Biochemist: The target is a GTP cyclohydrolase 1 type 2 homolog from Syntrophobacteraceae, possibly just one domain of it: MERPPCFYGEAVMIKVRTVIDWLDAYAPFQFAASWDNSGLQVGDPEAPVDRLLVALDITQATLEEAHRLGCQCLVAHHPLIFQPVKSVRTDAYPGKLIHRAVRDGIHLVAAHTNLDAAIEGTNRVLAETFALSITGPMEREPRWDGHERYGGMGCIGSLDQAERFSEFVDRLSAVLAPARLRAVGDPERRVRRVAVCSGSGGSLLQAALAAACDVFVTGDLKYHEARYAQEEGLNLVDVGHFASERLMVAPLADHLALRAQRERAALSVYKAERERDPFWYPEPDV

The starting design is a 65-residue minibinder: SQEEYDRRLSSLKVENFRLKEGPDFVEDITINAGHPDWFDPEFYQEILDAYNETSRQIAELEASQ

Predicted starting complex, target first:
Amino acid sequence: MERPPCFYGEAVMIKVRTVIDWLDAYAPFQFAASWDNSGLQVGDPEAPVDRLLVALDITQATLEEAHRLGCQCLVAHHPLIFQPVKSVRTDAYPGKLIHRAVRDGIHLVAAHTNLDAAIEGTNRVLAETFALSITGPMEREPRWDGHERYGGMGCIGSLDQAERFSEFVDRLSAVLAPARLRAVGDPERRVRRVAVCSGSGGSLLQAALAAACDVFVTGDLKYHEARYAQEEGLNLVDVGHFASERLMVAPLADHLALRAQRERAALSVYKAERERDPFWYPEPDV
Amino acid sequence: SQEEYDRRLSSLKVENFRLKEGPDFVEDITINAGHPDWFDPEFYQEILDAYNETSRQIAELEASQ
Repeated sequence: MERPPCFYGEAVMIKVRTVIDWLDAYAPFQFAASWDNSGLQVGDPEAPVDRLLVALDITQATLEEAHRLGCQCLVAHHPLIFQPVKSVRTDAYPGKLIHRAVRDGIHLVAAHTNLDAAIEGTNRVLAETFALSITGPMEREPRWDGHERYGGMGCIGSLDQAERFSEFVDRLSAVLAPARLRAVGDPERRVRRVAVCSGSGGSLLQAALAAACDVFVTGDLKYHEARYAQEEGLNLVDVGHFASERLMVAPLADHLALRAQRERAALSVYKAERERDPFWYPEPDV
Repeated sequence: SQEEYDRRLSSLKVENFRLKEGPDFVEDITINAGHPDWFDPEFYQEILDAYNETSRQIAELEASQ
């Protein structure tokens, strides 16, 4: 009589609902903006899942990657369904991706503005990438005061040593490897107090000024926001949306994998490896 | 009280920032992504109206000090 194979511990099958519960414990969905659509977007919360992909975006590429890896769930930072969907057509965005997800049995979950507001969310990860000694958020919602998972809007921290702005910019460019970096302000000014906001943080410029930050790092800065900062003497670095947020994929995936290990869940967690900045820049050099 | 003023202003500033993200996000995933026919003007306008209202409330509150 053959004995069954011996496995490390007992593994428990989990459902999409469990992944959602783990995300809610990490970055409570109640922290999401009122207009946001975080959570389960496509699929059945009772469906079994044993392979999960974490990505920044839900795209043809990340759906193909999830399918190739045999994933039943794709956790993304950016929701695919944001506005009411009038149709799910196979010949138009976003319906063609919704249709593909359903066809391939891939459940779509978003952790979006709730993840931006979480204490270990996108802004914390961005600040830690710069080795900042973190002091707090740029803005915070008082009703979440005392909630251990709440981080706030943006992040403020200090460098160990003041450095020239040009040196700071060069280091950010090397660490983030953005498709393009833009900077505003005096390259010779010494900077130490840094504000960061992942994604599109231009409307936090006044918070950075009020906090007496030397520099504000974010993405998607608009011309008039840059002009305003220049006139107020606030140095800026625009690293782009993708470079500022892609950093969250690994920590989020690692958190879910660690949680699965602690719960003895039969779950493999993958990090998307085929994501690229949608922008490219034809300028070689002059 | 000063504490009530500070909490109200902070809450309005957070809400205002997050409402600004909404119109920017809608534009990015529709018009800027080349999908203008997916743009929902009523949904967009509702978020924009809320953003403008919170901006107005911030201005009033700051002027009252």

How does it sit?

Structural biologist: Every structure and binding outcome here is a computational prediction, not a measurement. The binder's first helix runs from the target's E139–D145 stretch, past M153, to a loop carrying F82 and Q83. The binder's own loop meets target Q83, Y93 and P94, and its second helix touches W35, F82 and Q83.

Biochemist: The first trial makes W38->Y in the binder's loop and N52->Q in its second helix. What happens?

Structural biologist: W38 rests on target P94 and hydrogen-bonds to Q83 through its backbone, while N52 has no steady contact. The modelled interaction gets stronger, making this the incumbent. Y38 keeps those contacts, adds hydrogen bonds to the backbone of target F82 and Q83, and nestles among F82, Q83, V85 and Y93. Q52 stays unengaged, so tyrosine's ring and hydroxyl are the likelier cause, though the edits aren't separated.

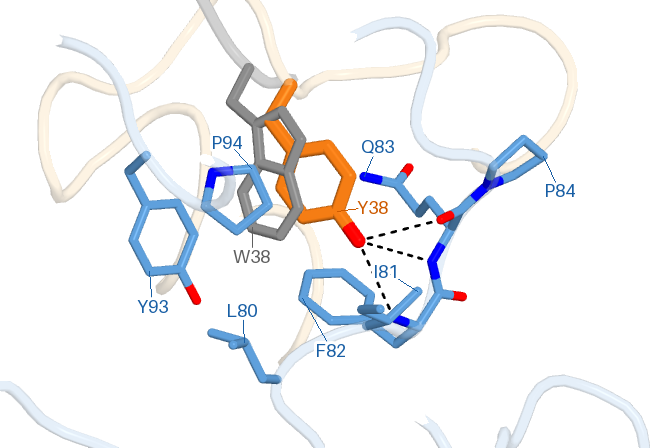
W38->Y near target F82, Q83, Y93 and P94, with the old side chain gray, the new one orange and target residues blue. Each close-up shows one of several predicted models, with close polar atoms joined by dashes; a bond that most other predictions lack is treated as absent in the text.

Biochemist: What about S11->V with F17->Y, both in the first helix?

Structural biologist: S11 hydrogen-bonds to target E141 and touches P142, and F17 lies against M153 and L204. This variant is predicted to bind far worse, with no reliable placement on the target. Valine cannot make serine's side-chain hydrogen bond, and tyrosine brings a hydroxyl to a greasy patch. Either could be responsible.

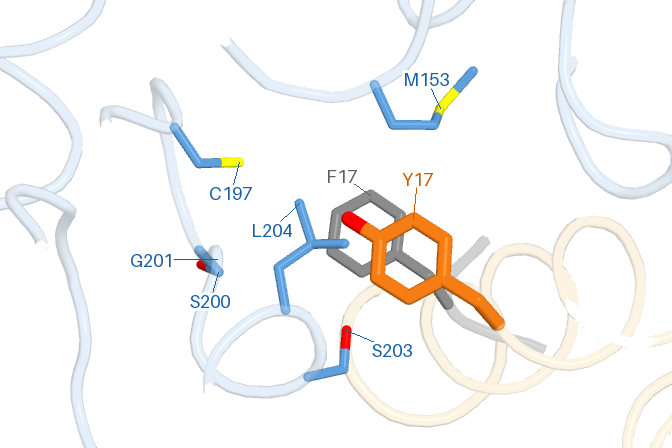
F17->Y beside target M153, C197, S203 and L204.

Biochemist: And F17->M with Y38->L?

Structural biologist: Those replace the binder's ring on target M153 and L204 and its tyrosine at the F82–Q83 loop. The modelled interaction gets much weaker, and the binding position becomes uncertain. Both replacements are hydrophobic, but they probably cannot reproduce the flat aromatic surfaces, and leucine has no hydroxyl.

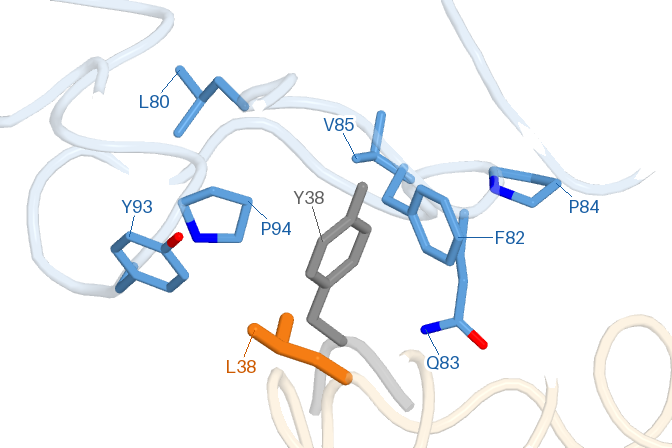
Y38->L among target F82, Q83, V85, Y93 and P94.

Biochemist: How does S10->E with D40->T fare?

Structural biologist: Binder S10 touches target P142 and hydrogen-bonds to the backbone of R140. D40, in the binder's loop, lies against Q83 and bonds to it through its own backbone. Predicted binding is far worse, and no trustworthy arrangement emerges. Glutamate may be unwelcome near the acidic E139 and E141, or branched threonine may distort the loop.

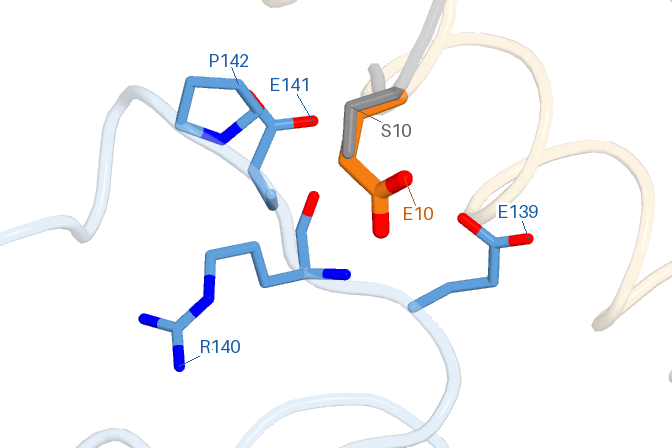
S10->E near target E139, R140, E141 and P142, with the variant laid onto the earlier design's pose.

Biochemist: Take K13->E, with F43->I in the second helix.

Structural biologist: K13 lies along target E139, and F43 covers F82 and Q83. The pair is predicted to bind much worse, with the complex too uncertain to read contacts from. Plausibly, the charge reversal repels E139, and isoleucine may lack the ring's reach.

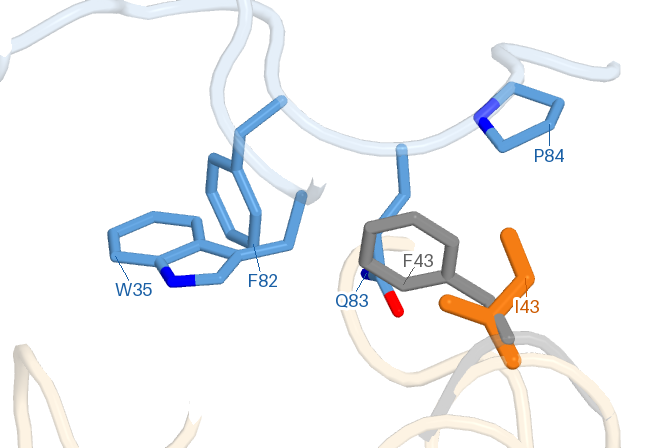
F43->I near target W35, F82 and Q83, with the variant laid onto the earlier design's pose.

Biochemist: What comes of I29->M and P36->E?

Structural biologist: I29, in the binder's first helix, touches target F82 and Y93, while P36 in its loop has no lasting partner. The modelled interaction strengthens, and both edits join the incumbent. M29 retains only F82, E36 has no steady contact, and binder V26 loses Q83, so the contacts don't explain the gain.

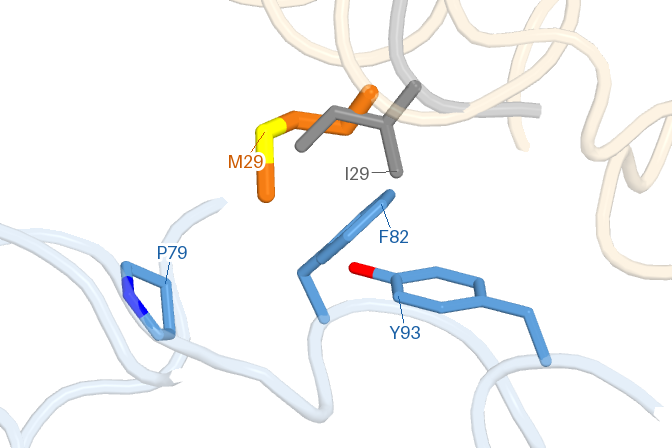
I29->M beside target P79, F82 and Y93.

Biochemist: Suppose we pair E21->D with Y38->A.

Structural biologist: E21, midway along the first helix, sits near the like-charged target D116, and Y38 still grips the F82–Q83 loop. The result is predicted to bind worse. D21 gains a hydrogen bond to target S203, but A38 keeps only its backbone bond to Q83 and a contact with Y93. Other contacts shift too. Losing tyrosine's ring and hydroxyl probably outweighs the new bond.

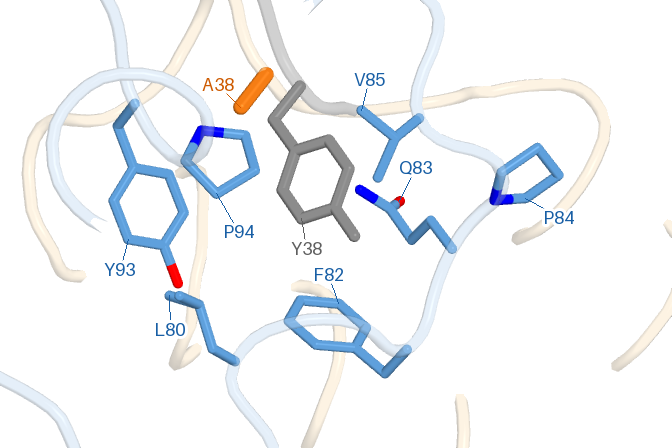
Y38->A among target F82, Q83, V85, Y93 and P94.

Biochemist: And M29->E with I47->L?

Structural biologist: M29 leans on target F82, and I47, in the second helix, on W35. Predicted binding is essentially unchanged, so the incumbent stays. Both replacements keep those partners, although binder F17 loses S203. Glutamate's methylene groups may be enough to meet F82, and leucine is much like isoleucine.

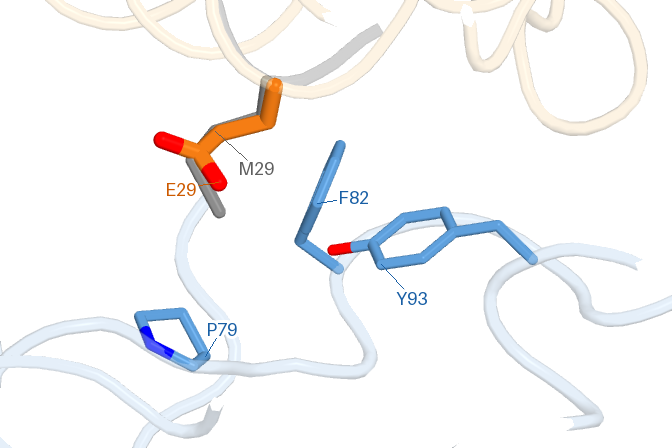
M29->E near target P79, F82 and Y93.

Biochemist: What if M29->E comes with S10->N instead?

Structural biologist: Here S10 touches target P142, and M29 again F82. The modelled interaction gets weaker. Both contacts survive, but binder K13 loses E139, V14 loses M153 and R18 loses A32. Since M29->E appears tolerated in the previous trial, I suspect the larger asparagine unsettles this end of the helix.

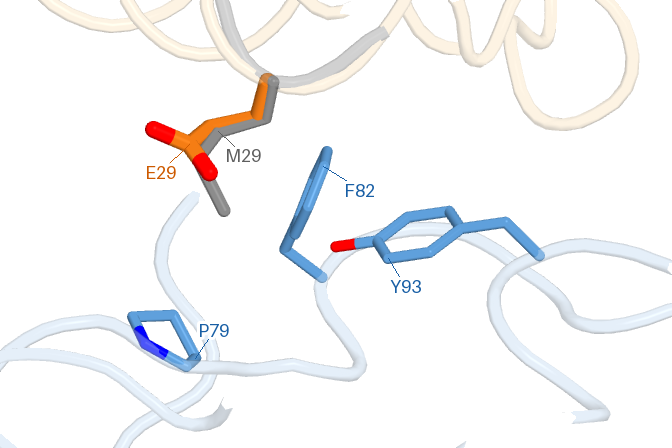
M29->E alongside target P79, F82 and Y93.

Biochemist: How about E21->N and D24->E in the first helix?

Structural biologist: E21 is close to target D116, and D24 forms a salt bridge with K222. This design is predicted to bind worse. N21 only grazes target W35, S200 and S203, E24 merely brushes S200 and K222, and binder S11 loses its hydrogen bond to E141. Removing a like-charge pairing may not make up for the lost polar contacts.

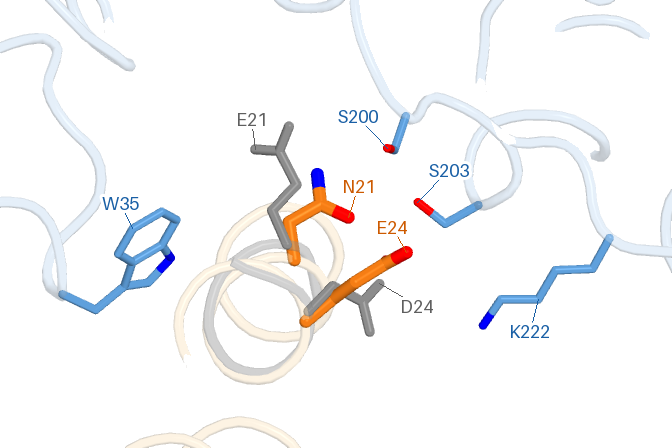
E21->N and D24->E near target W35, S200, S203 and K222.

Biochemist: What do F39->Y and I47->L do?

Structural biologist: F39, in the binder's loop, skims target Q83, and I47 rests on W35. The modelled interaction weakens. Contacts are unchanged and offer no explanation. I47->L seems tolerated alongside M29->E, which tentatively implicates the added hydroxyl at 39.

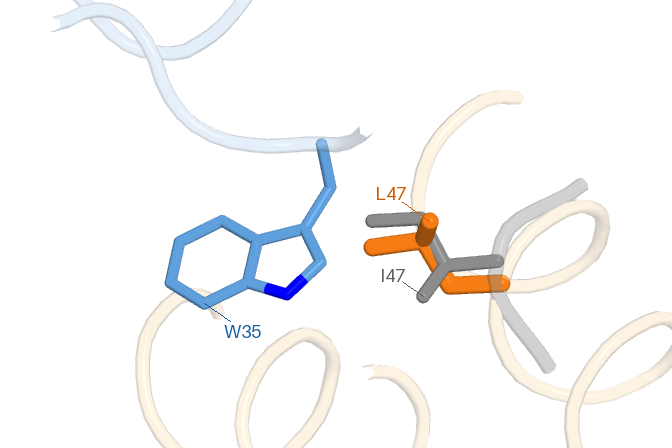
I47->L beside target W35.

Biochemist: Consider K13->R with P23->L, both in the first helix.

Structural biologist: K13 contacts target E139, while P23 has no steady partner. This variant is predicted to bind far better and becomes the incumbent. R13 still lies against E139, and L23 remains unengaged. Binder F43 gains W35, while D24 loses its salt bridge with K222. Those changes hardly explain so large a gain. Proline lacks the backbone NH that a helix uses for hydrogen bonding, so leucine may steady the helix, and arginine may suit E139. Neither edit can be credited alone.

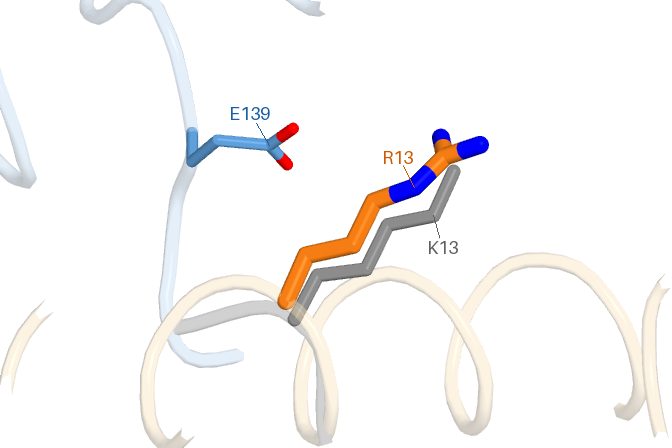
K13->R beside target E139.

Biochemist: What follows from M29->W with Y38->M?

Structural biologist: M29 touches target F82, and Y38 bonds to the F82–Q83 backbone while contacting V85, Y93 and P94. The modelled interaction becomes far weaker. W29 leaves F82 for Q83, Y93 and P94, and hydrogen-bonds to Y93. M38 retains just P94 and its backbone bond to Q83. Binder T30, H35 and D40 lose contacts, although D24 regains its salt bridge. The bulky tryptophan may crowd the site without replacing what tyrosine supplies.

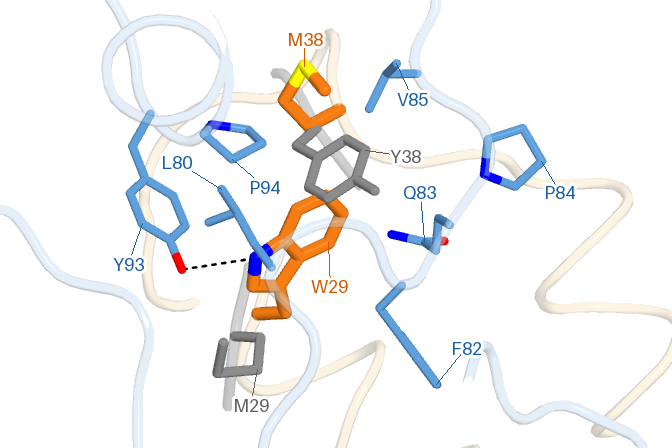
Y38->M and M29->W among target F82, Q83, Y93 and P94.

Biochemist: And G22->F, in the first helix, with F43->I?

Structural biologist: G22 has only a glancing contact with target W35, and F43 lies against W35 and Q83. Binding is predicted to be much worse. F22 reaches W35, F82 and Q83, but I43 scarcely meets Q83, and binder F25 loses W35, P79 and H112. The D24 salt bridge returns here too. The new ring may be displacing its neighbor, while isoleucine fills less space than F43.

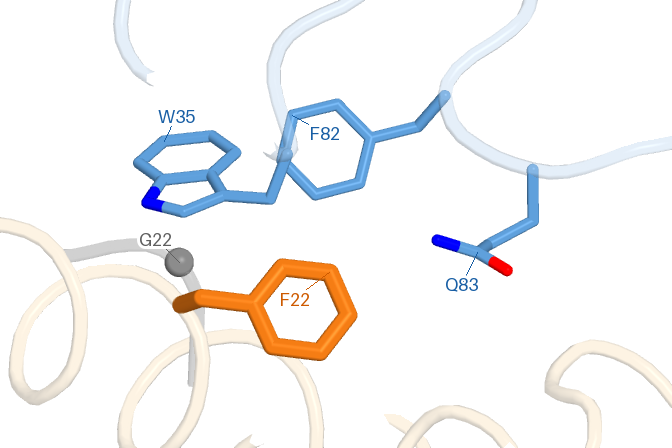
G22->F near target W35, F82 and Q83.

Biochemist: Which design comes out best overall?

Structural biologist: The one carrying K13->R, P23->L, I29->M, P36->E, W38->Y and N52->Q. It has a confidently modelled interface and is predicted to bind far better than the start. Its sequence is: SQEEYDRRLSSLRVENFRLKEGLDFVEDMTINAGHEDYFDPEFYQEILDAYQETSRQIAELEASQ

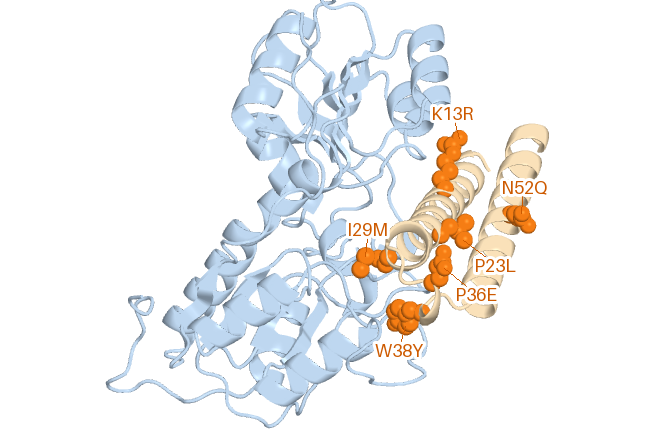
The whole final complex, with the target pale blue, the binder pale orange and side chains that differ from the start as orange spheres.

Biochemist: So what does this target want from a binder?

Structural biologist: With the caveat that edits come in pairs, the predictions favor aromatic side chains at several binder positions: Y38 hydrogen-bonding to the target's F82–Q83 backbone, F17 on M153 and L204, F25 among W35, H78, P79, F82 and H112, and F43 on W35 and Q83. Along the acidic stretch, they favor small serines at 10 and 11, and arginine at 13 beside E139. R7's salt bridge to target D145, V14's hydrophobic contacts, and R18's bonds to the F31 and T113 backbone also feature in both the starting and final models, though none is edited.

The best design has leucine instead of proline within the first helix, while positions 29 and 47 seem to allow some variation. The predictions argue against acids at 10 or 13, large rings at 22 or 29, and giving up the aromatics at 17, 38 or 43. They also discourage chasing a single salt bridge, since the best design lacks the one between binder D24 and target K222.